# Notebook: a three-helix minibinder on a DUF2098 domain

## The surface being covered

The target is a DUF2098 domain-containing protein from unclassified Methanomassiliicoccales, and the sequence used may be one domain of it. The binder covers a mixed surface: strands carrying acidic and aromatic side chains, a polar loop beside them, and a helical patch where greasy side chains sit among charged ones. The binder is an 87-residue minibinder made of three helices.

Target sequence: MEIGDYARYKNTGTVGRVVAKQQEAGVEWIELDNSLLYNAAYLEAASESDYKASSVKDRAVGLSLEEVEEMRKELMKAERHAFATGGGGG

Starting binder sequence: SEAERRKKIGEKMLENLTRTHEKLSERLKELKKNKGDEEEILKLKLVISLFKDMIEVAKQNLEEFGGIPDDMADSFTKSMEKALKLL

Predicted structure:
Amino acid sequence: MEIGDYARYKNTGTVGRVVAKQQEAGVEWIELDNSLLYNAAYLEAASESDYKASSVKDRAVGLSLEEVEEMRKELMKAERHAFATGGGGG
Amino acid sequence: SEAERRKKIGEKMLENLTRTHEKLSERLKELKKNKGDEEEILKLKLVISLFKDMIEVAKQNLEEFGGIPDDMADSFTKSMEKALKLL
Repeated sequence: MEIGDYARYKNTGTVGRVVAKQQEAGVEWIELDNSLLYNAAYLEAASESDYKASSVKDRAVGLSLEEVEEMRKELMKAERHAFATGGGGG
Repeated sequence: SEAERRKKIGEKMLENLTRTHEKLSERLKELKKNKGDEEEILKLKLVISLFKDMIEVAKQNLEEFGGIPDDMADSFTKSMEKALKLL
């Protein structure tokens, strides 16, 4: 996967453009244009068309302050739950 | 080992969170300096606060358990994506 390519994060369907790559401890980490680092193993190739459709959808979706607060609550709840289950997958 | 793998993932996730928080903080500073839109400033403050919370949880996991499980790393990534979509 090369800089300038388009990639989709398999777990959420988010599409971004590759802006940087780094290798660390045997793992290739890919930075997308949303500034986030992804493990390349969870990325798949995407098209410019996928990227443009995703960008339009993102601009059309607005979240209220209440929705941000709900997301914060869900984040903390999910992280506490994973914590309590003691590392589930192997 | 599994413990070492969880430690490496946790350290990388903390790096991911920290660098993004720094970029957002710089953007807020510039937006205030340039008398940017008040609604954008409010949204950016909320997103920065959410990243701060994620950083604290990631730090607690590294201190308490020496790492972050895979499902928690995925949850962090999903939450970061959702938060950034507000901007």

Every gain, loss or tie noted here was calculated from models, as were the structures; nothing was measured. Whether any of these designs really binds is unknown.

In the starting model, the binder's helix 1 ran along the target's strands. Its Lys12 met target Gln22, Glu24 and Trp29, and its Arg19 met target Glu31, Ser35 and Leu37. Helix 2 lay over the target's helices, near Val68, Arg72, Leu75 and Glu79. Helix 3 reached target Tyr9, Asn11, Thr12, Thr14 and Tyr38, with its last turn near Leu63. Each step below altered the incumbent, meaning the best design so far, which at first was the starting design.

## The end of helix 2 and the charged face of helix 1

Step 1 was F65V. Once this variant is considered, binding to the target is expected to stay level with the incumbent. Phe65, near the end of binder helix 2, had rested against target Phe83. Val65 made only slight contact with target Ala82 and Phe83. The smaller side chain gave up aromatic surface, but the site probably contributed little, since the prediction hardly moved. The starting design remained the incumbent.

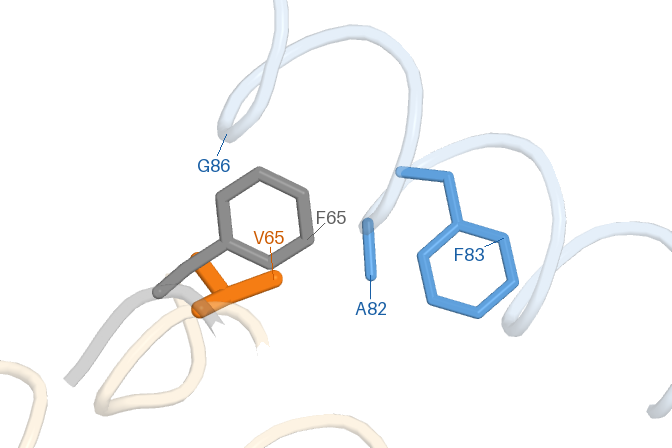
F65V in close-up, with the old side chain gray, the new one orange, and target residues Ala82, Phe83 and Gly86 blue. Here and below, any dashes link polar atoms that lie close in one sampled model; the text goes by what most predictions agree on, which may be fewer bonds.

Step 2 joined K12R on helix 1 with F65P on helix 2. As long as both are included, the binder is predicted to underperform the incumbent by a wide margin. Lys12 had hydrogen-bonded to target Gln22, paired with the opposite charge of target Glu24 and lain against target Trp29. The variant's placement was too uncertain to read new contacts. Proline tends to disrupt helices, which may have mattered here, but the pair cannot be separated. The incumbent stayed.

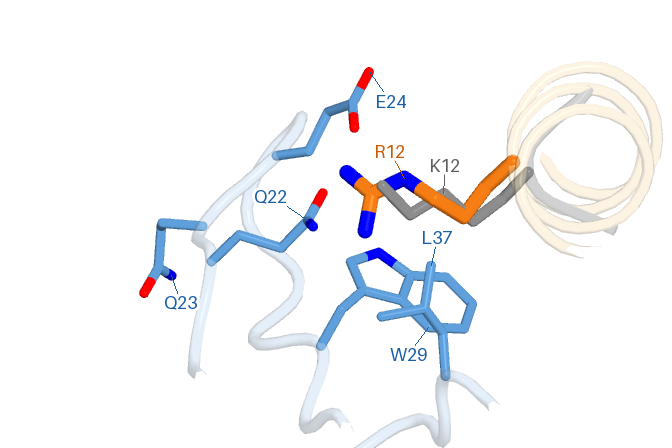
K12R, with the variant laid onto the earlier design's pose, near target residues Gln22, Gln23, Glu24, Trp29 and Leu37.

Step 3 joined R19K on helix 1 with D53Q on helix 2. The modeled complex suggests that the pair, versus the incumbent, loosens binding to the target. Arg19 had formed a salt bridge with target Glu31, a hydrogen bond to the backbone of target Ser35 and a contact with target Leu37. Asp53 had paired with target Arg72 and touched target Met76. Gln53 has no charge to offer that arginine, a possible cost, though Lys19 could equally be responsible. The new pose was not dependable, and neither mutation was kept.

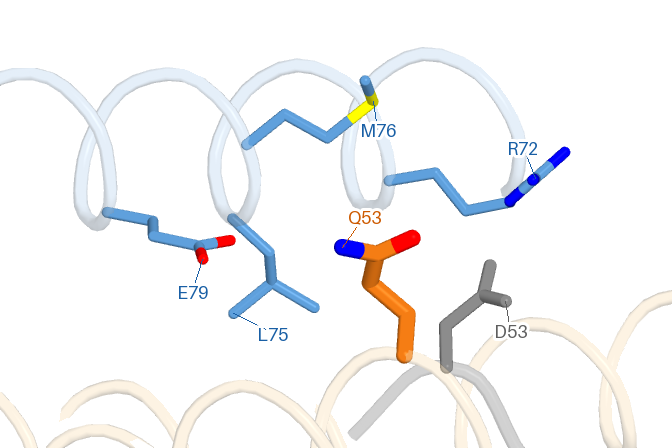
D53Q in close-up, with target residues Arg72, Leu75, Met76 and Glu79.

Step 4 was K23E, one turn beyond Arg19. This variant was predicted to engage the target less strongly than the incumbent did. Lys23 had only grazed target Glu31 and Ser35. The mutation put a negative charge in a neighborhood that already held target Glu31, so repulsion between like charges is a reasonable inference. No reliable new contacts could be read. Lys23 stayed in the incumbent.

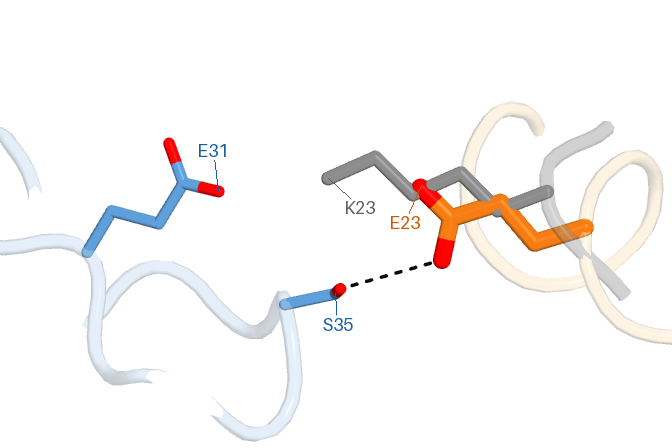
K23E in close-up, with target residues Glu31 and Ser35.

## The middle of helix 3 and its polar contacts

Step 5 was F76Q. F76Q vs. the incumbent: predicted equivalent. Neither Phe76 nor Gln76, on binder helix 3, held a lasting contact with the target. Small changes appeared elsewhere: binder Leu50 gained target Leu75 while Met54 lost it, and Asp74 gained a hydrogen bond from its backbone to target Tyr9 and a contact with target Tyr42. A polar side chain was probably tolerated because the position does little at the interface. The incumbent was unchanged.

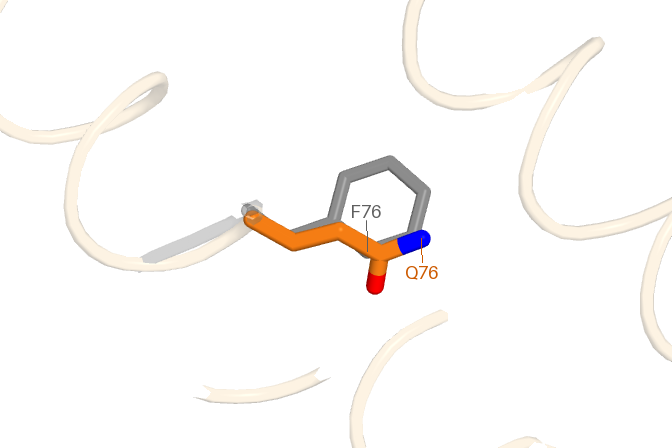
F76Q, with the old binder laid onto the new pose and no target residue close enough to be drawn.

Step 6 was R19L, a single mutation at a site already touched in step 3. Once this variant is considered, binding is expected to decrease relative to the incumbent. Arg19 had served target Glu31, the backbone of target Ser35 and target Leu37 together. Leucine can still offer greasy surface, but it has neither the charge to pair with Glu31 nor a polar group for Ser35, the likely source of the loss. Its own placement was uncertain. Arg19 was retained.

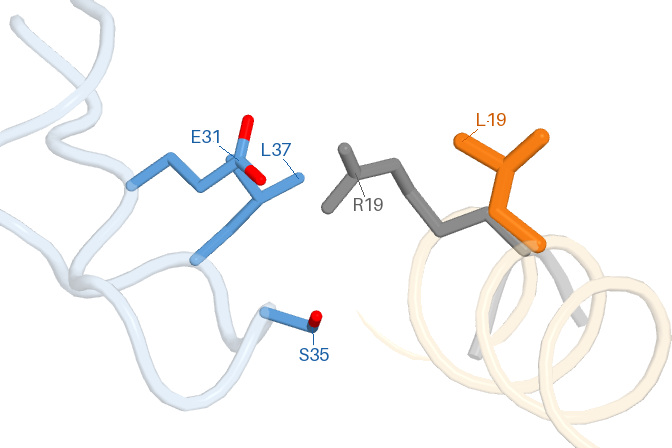
R19L, with the variant laid onto the earlier design's pose, near target residues Glu31, Ser35 and Leu37.

Step 7 was D74P. As long as it is included, the binder is predicted to underperform the incumbent. Asp74 on helix 3 had hydrogen-bonded to target Tyr9 and Asn11 and rested against Asn11. Pro74 kept no lasting target contact, and the binder settled into a different pose. Proline's side chain cannot replace the polar carboxylate, which plausibly explains part of the drop. The incumbent kept Asp74.

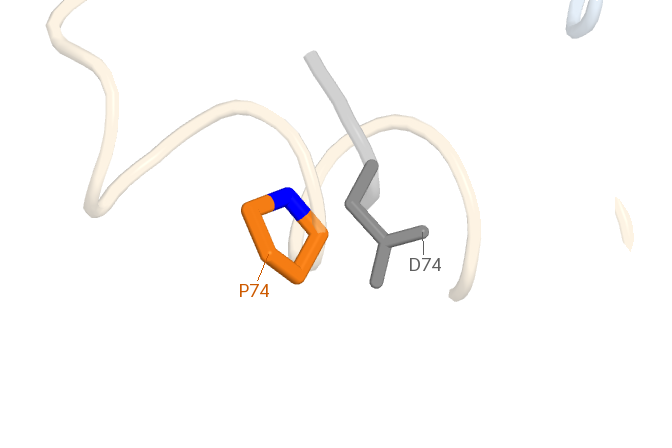
D74P, with the old binder laid onto the new pose and no target residue close enough to be drawn.

Step 8 joined K12R with L86I, at opposite ends of the binder chain. The modeled complex suggests that the pair, versus the incumbent, loosens binding to the target. Lys12 had its contacts with target Gln22, Glu24 and Trp29, while Leu86, near the end of helix 3, lay against target Leu63. Arg12 keeps the positive charge, so charge alone does not account for the result. The uncertain pose leaves open which mutation did the harm. Both were dropped.

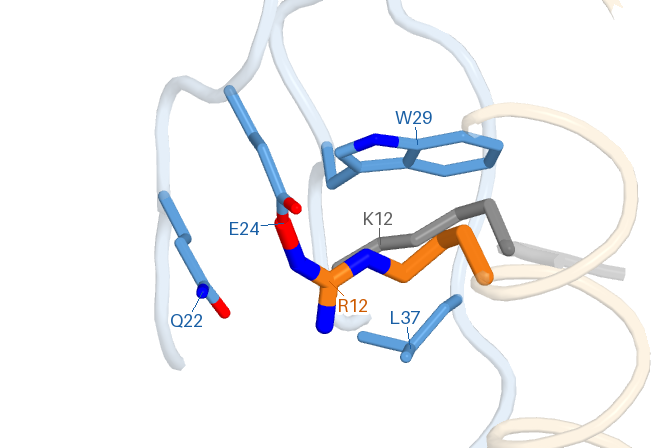
K12R in close-up, with target residues Gln22, Glu24, Trp29 and Leu37.

## Lys12 beside Trp29, and the outer turns of helices 2 and 3

Step 9 joined K12V on helix 1 with M72T on helix 3. This variant was predicted to engage the target far less strongly than the incumbent did. Valine cannot form the salt bridge that Lys12 made with target Glu24, nor its hydrogen bond to target Gln22. Met72 had made only slight contact with target Glu79 and Ala82. Losing the charge at position 12 is the likelier cause, but this pair alone does not prove it, and the new pose was unreliable. The incumbent stood.

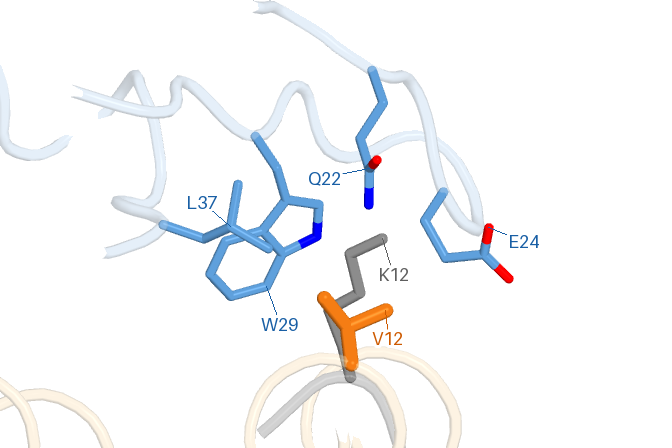
K12V in close-up, with target residues Gln22, Glu24, Trp29 and Leu37.

Step 10 was F76W. F76W vs. the incumbent: predicted equivalent. Tryptophan is larger than phenylalanine, yet Trp76 found no lasting target contact, just as Phe76 had not. Added aromatic bulk probably matters little where the side chain does not engage the target. Phe76 remained in the incumbent.

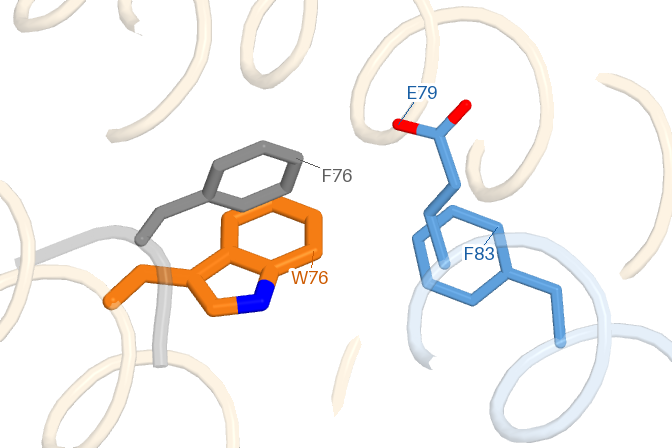
F76W in close-up, with target residues Glu79 and Phe83.

Step 11 joined K12L on helix 1 with S49N on helix 2. Once this pair is considered, binding is expected to decrease greatly relative to the incumbent. Leu12 offers greasy surface near target Trp29 but no charge for target Glu24. Ser49 had hydrogen-bonded to target Arg72, and the fate of that bond could not be read from so uncertain a pose. The missing charge at position 12 is a fair suspect, with S49N's share unresolved. Neither mutation was carried forward.

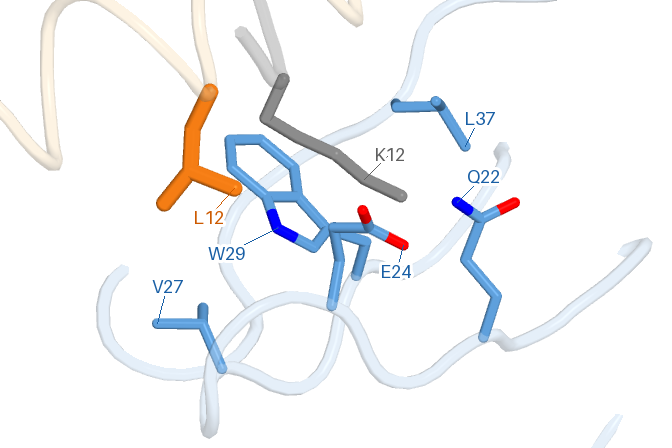
K12L in close-up, with target residues Gln22, Glu24, Val27, Trp29 and Leu37.

Step 12 was K12A, with nothing else altered. As long as it is included, the binder is predicted to underperform the incumbent by a wide margin. Alanine is too short and too nonpolar to replace the lysine's salt bridge with target Glu24 or its hydrogen bond to target Gln22. Here the large loss belongs to position 12 alone, although the new pose was not trustworthy in detail. Lys12 stayed.

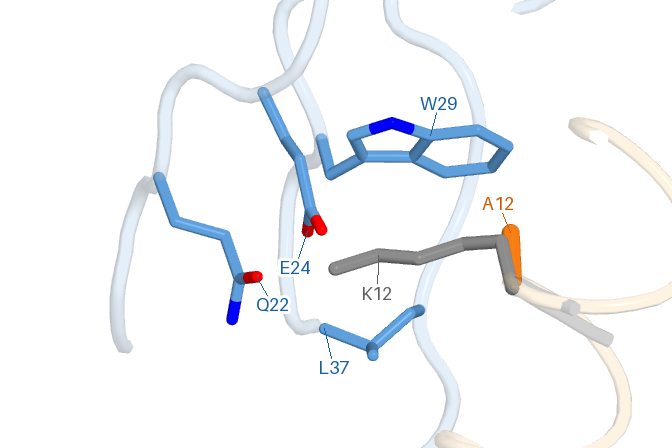
K12A, with the variant laid onto the earlier design's pose, near target residues Gln22, Glu24, Trp29 and Leu37.

Step 13 joined F65T on helix 2 with S79K on helix 3. The modeled complex suggests that the pair, versus the incumbent, does not change binding to the target. Thr65 lost the contact Phe65 had made with target Phe83. Ser79 had only brushed target Met71 and Leu75, whereas Lys79 lay against both and formed a salt bridge with target Glu74. The new charge pair may have offset the lost aromatic contact, but the two effects cannot be separated. The incumbent was kept.

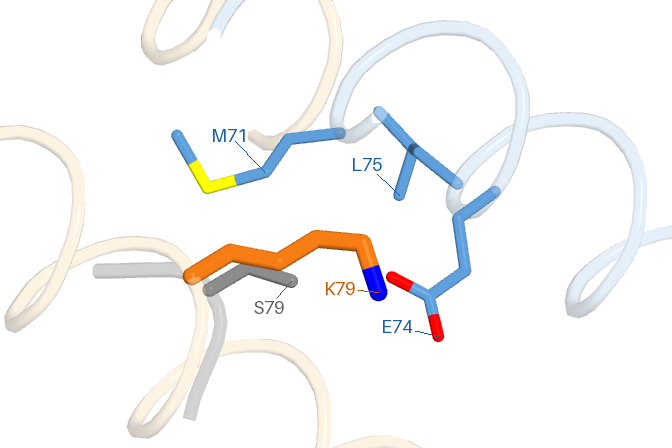
S79K in close-up, with target residues Met71, Glu74 and Leu75.

Step 14 was F76G. This variant was predicted to engage the target as strongly as the incumbent did. Gly76 made a slight contact with target Glu79, where Phe76 had made none that lasted. Elsewhere, binder Met72 gained target Phe83, and Asp74 gained a backbone hydrogen bond to target Tyr9. Removing the whole side chain probably cost little because it was not contributing directly. The starting design was still the incumbent.

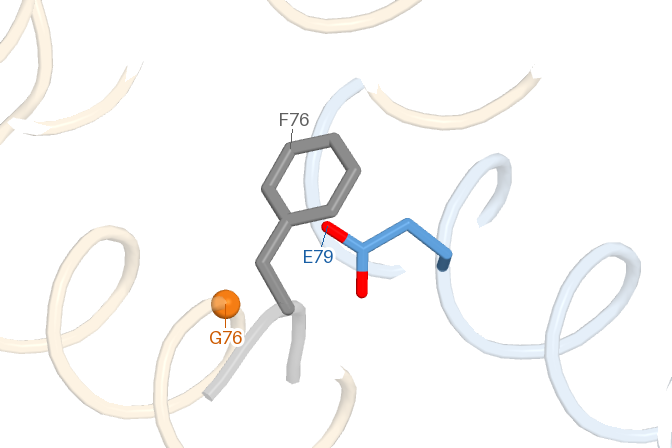
F76G in close-up, with target residue Glu79.

## The Tyr9 to Thr14 edge and the helical patch

Step 15 was E81D. E81D vs. the incumbent: predicted much stronger. Glu81 on helix 3 had hydrogen-bonded to target Thr12, Thr14 and Tyr38. Asp81 kept all three bonds and its contacts with Tyr9, Thr12 and Thr14, losing only the packing against Tyr38. Nearby, binder Lys78 gained a backbone hydrogen bond to target Tyr9, and Met13 gained target Trp29. The shorter acid may suit this polar edge better, though the contacts do not fully explain so large a gain. E81D was carried forward, and this design became the incumbent.

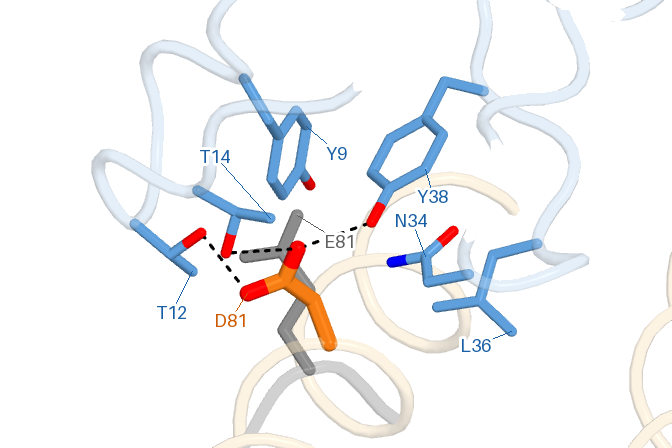
E81D in close-up, with target residues Tyr9, Thr12, Thr14, Asn34, Leu36 and Tyr38.

Step 16 was L86F, made on the E81D design. Once this variant is considered, binding is expected to decrease greatly relative to the incumbent. Leu86 had touched target Leu63 and Met71; Phe86 kept only Leu63. The pose shifted, and binder Lys12 lost its hydrogen bond to target Gln22 while Met13 lost target Trp29. Phenylalanine's greater bulk may have forced the shift. Leu86 was retained.

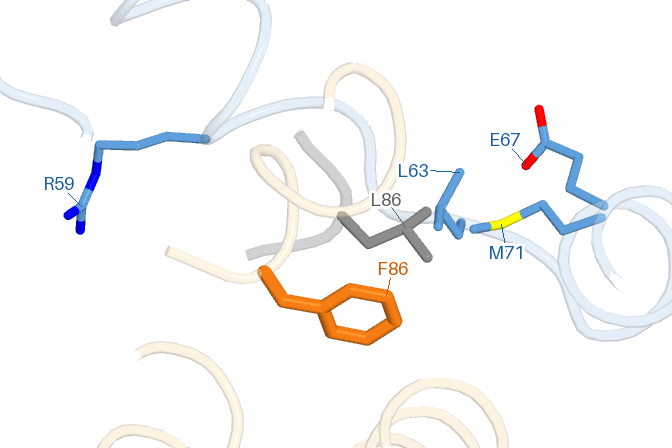
L86F in close-up, with target residues Arg59, Leu63, Glu67 and Met71.

Step 17 was L50M, on helix 2. As long as it is included, the binder is predicted to underperform the incumbent by a wide margin. Met50 kept Leu50's contacts with target Met71 and Arg72 and even added Leu75. Yet the pose shifted as in step 16, with the same losses at Lys12 and Met13. The local contacts do not explain the drop; the losses on helix 1 are a more plausible source. The incumbent kept Leu50.

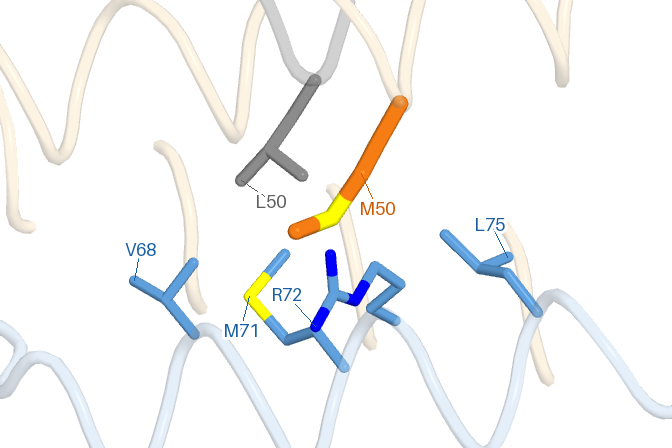
L50M in close-up, with target residues Val68, Met71, Arg72 and Leu75.

Step 18 joined D53N on helix 2 with P69S in the loop before helix 3. The modeled complex suggests that the pair, versus the incumbent, tightens binding to the target. Asn53 gave up the salt bridge with target Arg72 and only skimmed target Glu79, while neither Pro69 nor Ser69 held a lasting target contact. Gains came elsewhere: binder Leu50 reached target Leu75, Asp71 hydrogen-bonded to target Tyr42, and Asp74 added a backbone hydrogen bond to target Tyr9. These may outweigh the lost charge pair, but which mutation brought them is unknown. Both were carried forward.

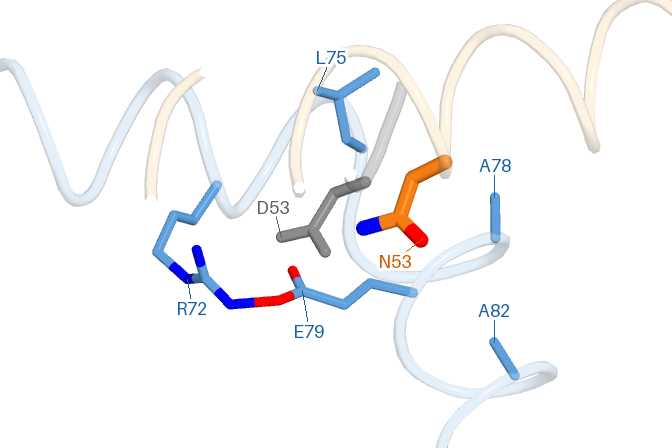
D53N in close-up, with target residues Arg72, Leu75, Ala78, Glu79 and Ala82.

The best design overall was therefore the starting binder with E81D, D53N and P69S, predicted to bind much more strongly than the start.

Final binder sequence: SEAERRKKIGEKMLENLTRTHEKLSERLKELKKNKGDEEEILKLKLVISLFKNMIEVAKQNLEEFGGISDDMADSFTKSMDKALKLL

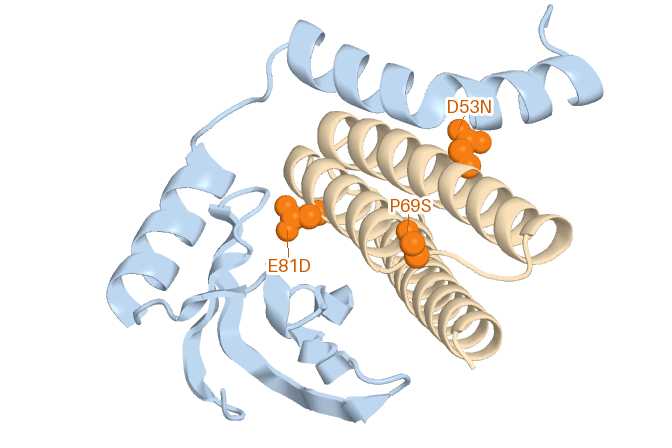
The whole final complex, with the target pale blue, the binder pale orange, and the side chains that differ from the start shown as orange spheres.

## What this target wants from a binder

Along the target's strands, the predictions favor positive charge on helix 1. Lysine at position 12 answers target Glu24 and Gln22 while lying against Trp29. Alanine alone was predicted to be very costly there, and every other replacement tried came in a losing pair. Arginine at position 19 suits target Glu31 and Ser35; leucine was predicted to be worse, while lysine remains unsettled because it was tried only alongside D53Q. At position 23, a positive side chain is favored over a negative one near Glu31.

At the polar edge around target Tyr9, Asn11, Thr12 and Thr14, the predictions favor short acids on helix 3: aspartate at position 74 rather than proline, and aspartate at position 81 over glutamate.

Over the helical patch, leucine is favored at positions 50 and 86. Even the mild change to methionine at 50 and the bulkier phenylalanine at 86 were predicted to shift the pose and cost much. Isoleucine at 86 was tried only in a losing pair with K12R, so its own effect is unclear. The salt bridge from Asp53 to target Arg72 appears dispensable in the company of P69S, though D53Q fell in a losing pair.

Position 76 looks free to vary, since glutamine, tryptophan and glycine all left the prediction level. Position 65 tolerated valine, and threonine when paired with S79K; proline there is best avoided on general helix grounds, its own effect being untested. Overall, the predictions favor protecting the charged and polar contacts of helices 1 and 3, keeping the leucines that settle the pose, and avoiding mutations that remove charge facing Glu24 or Glu31.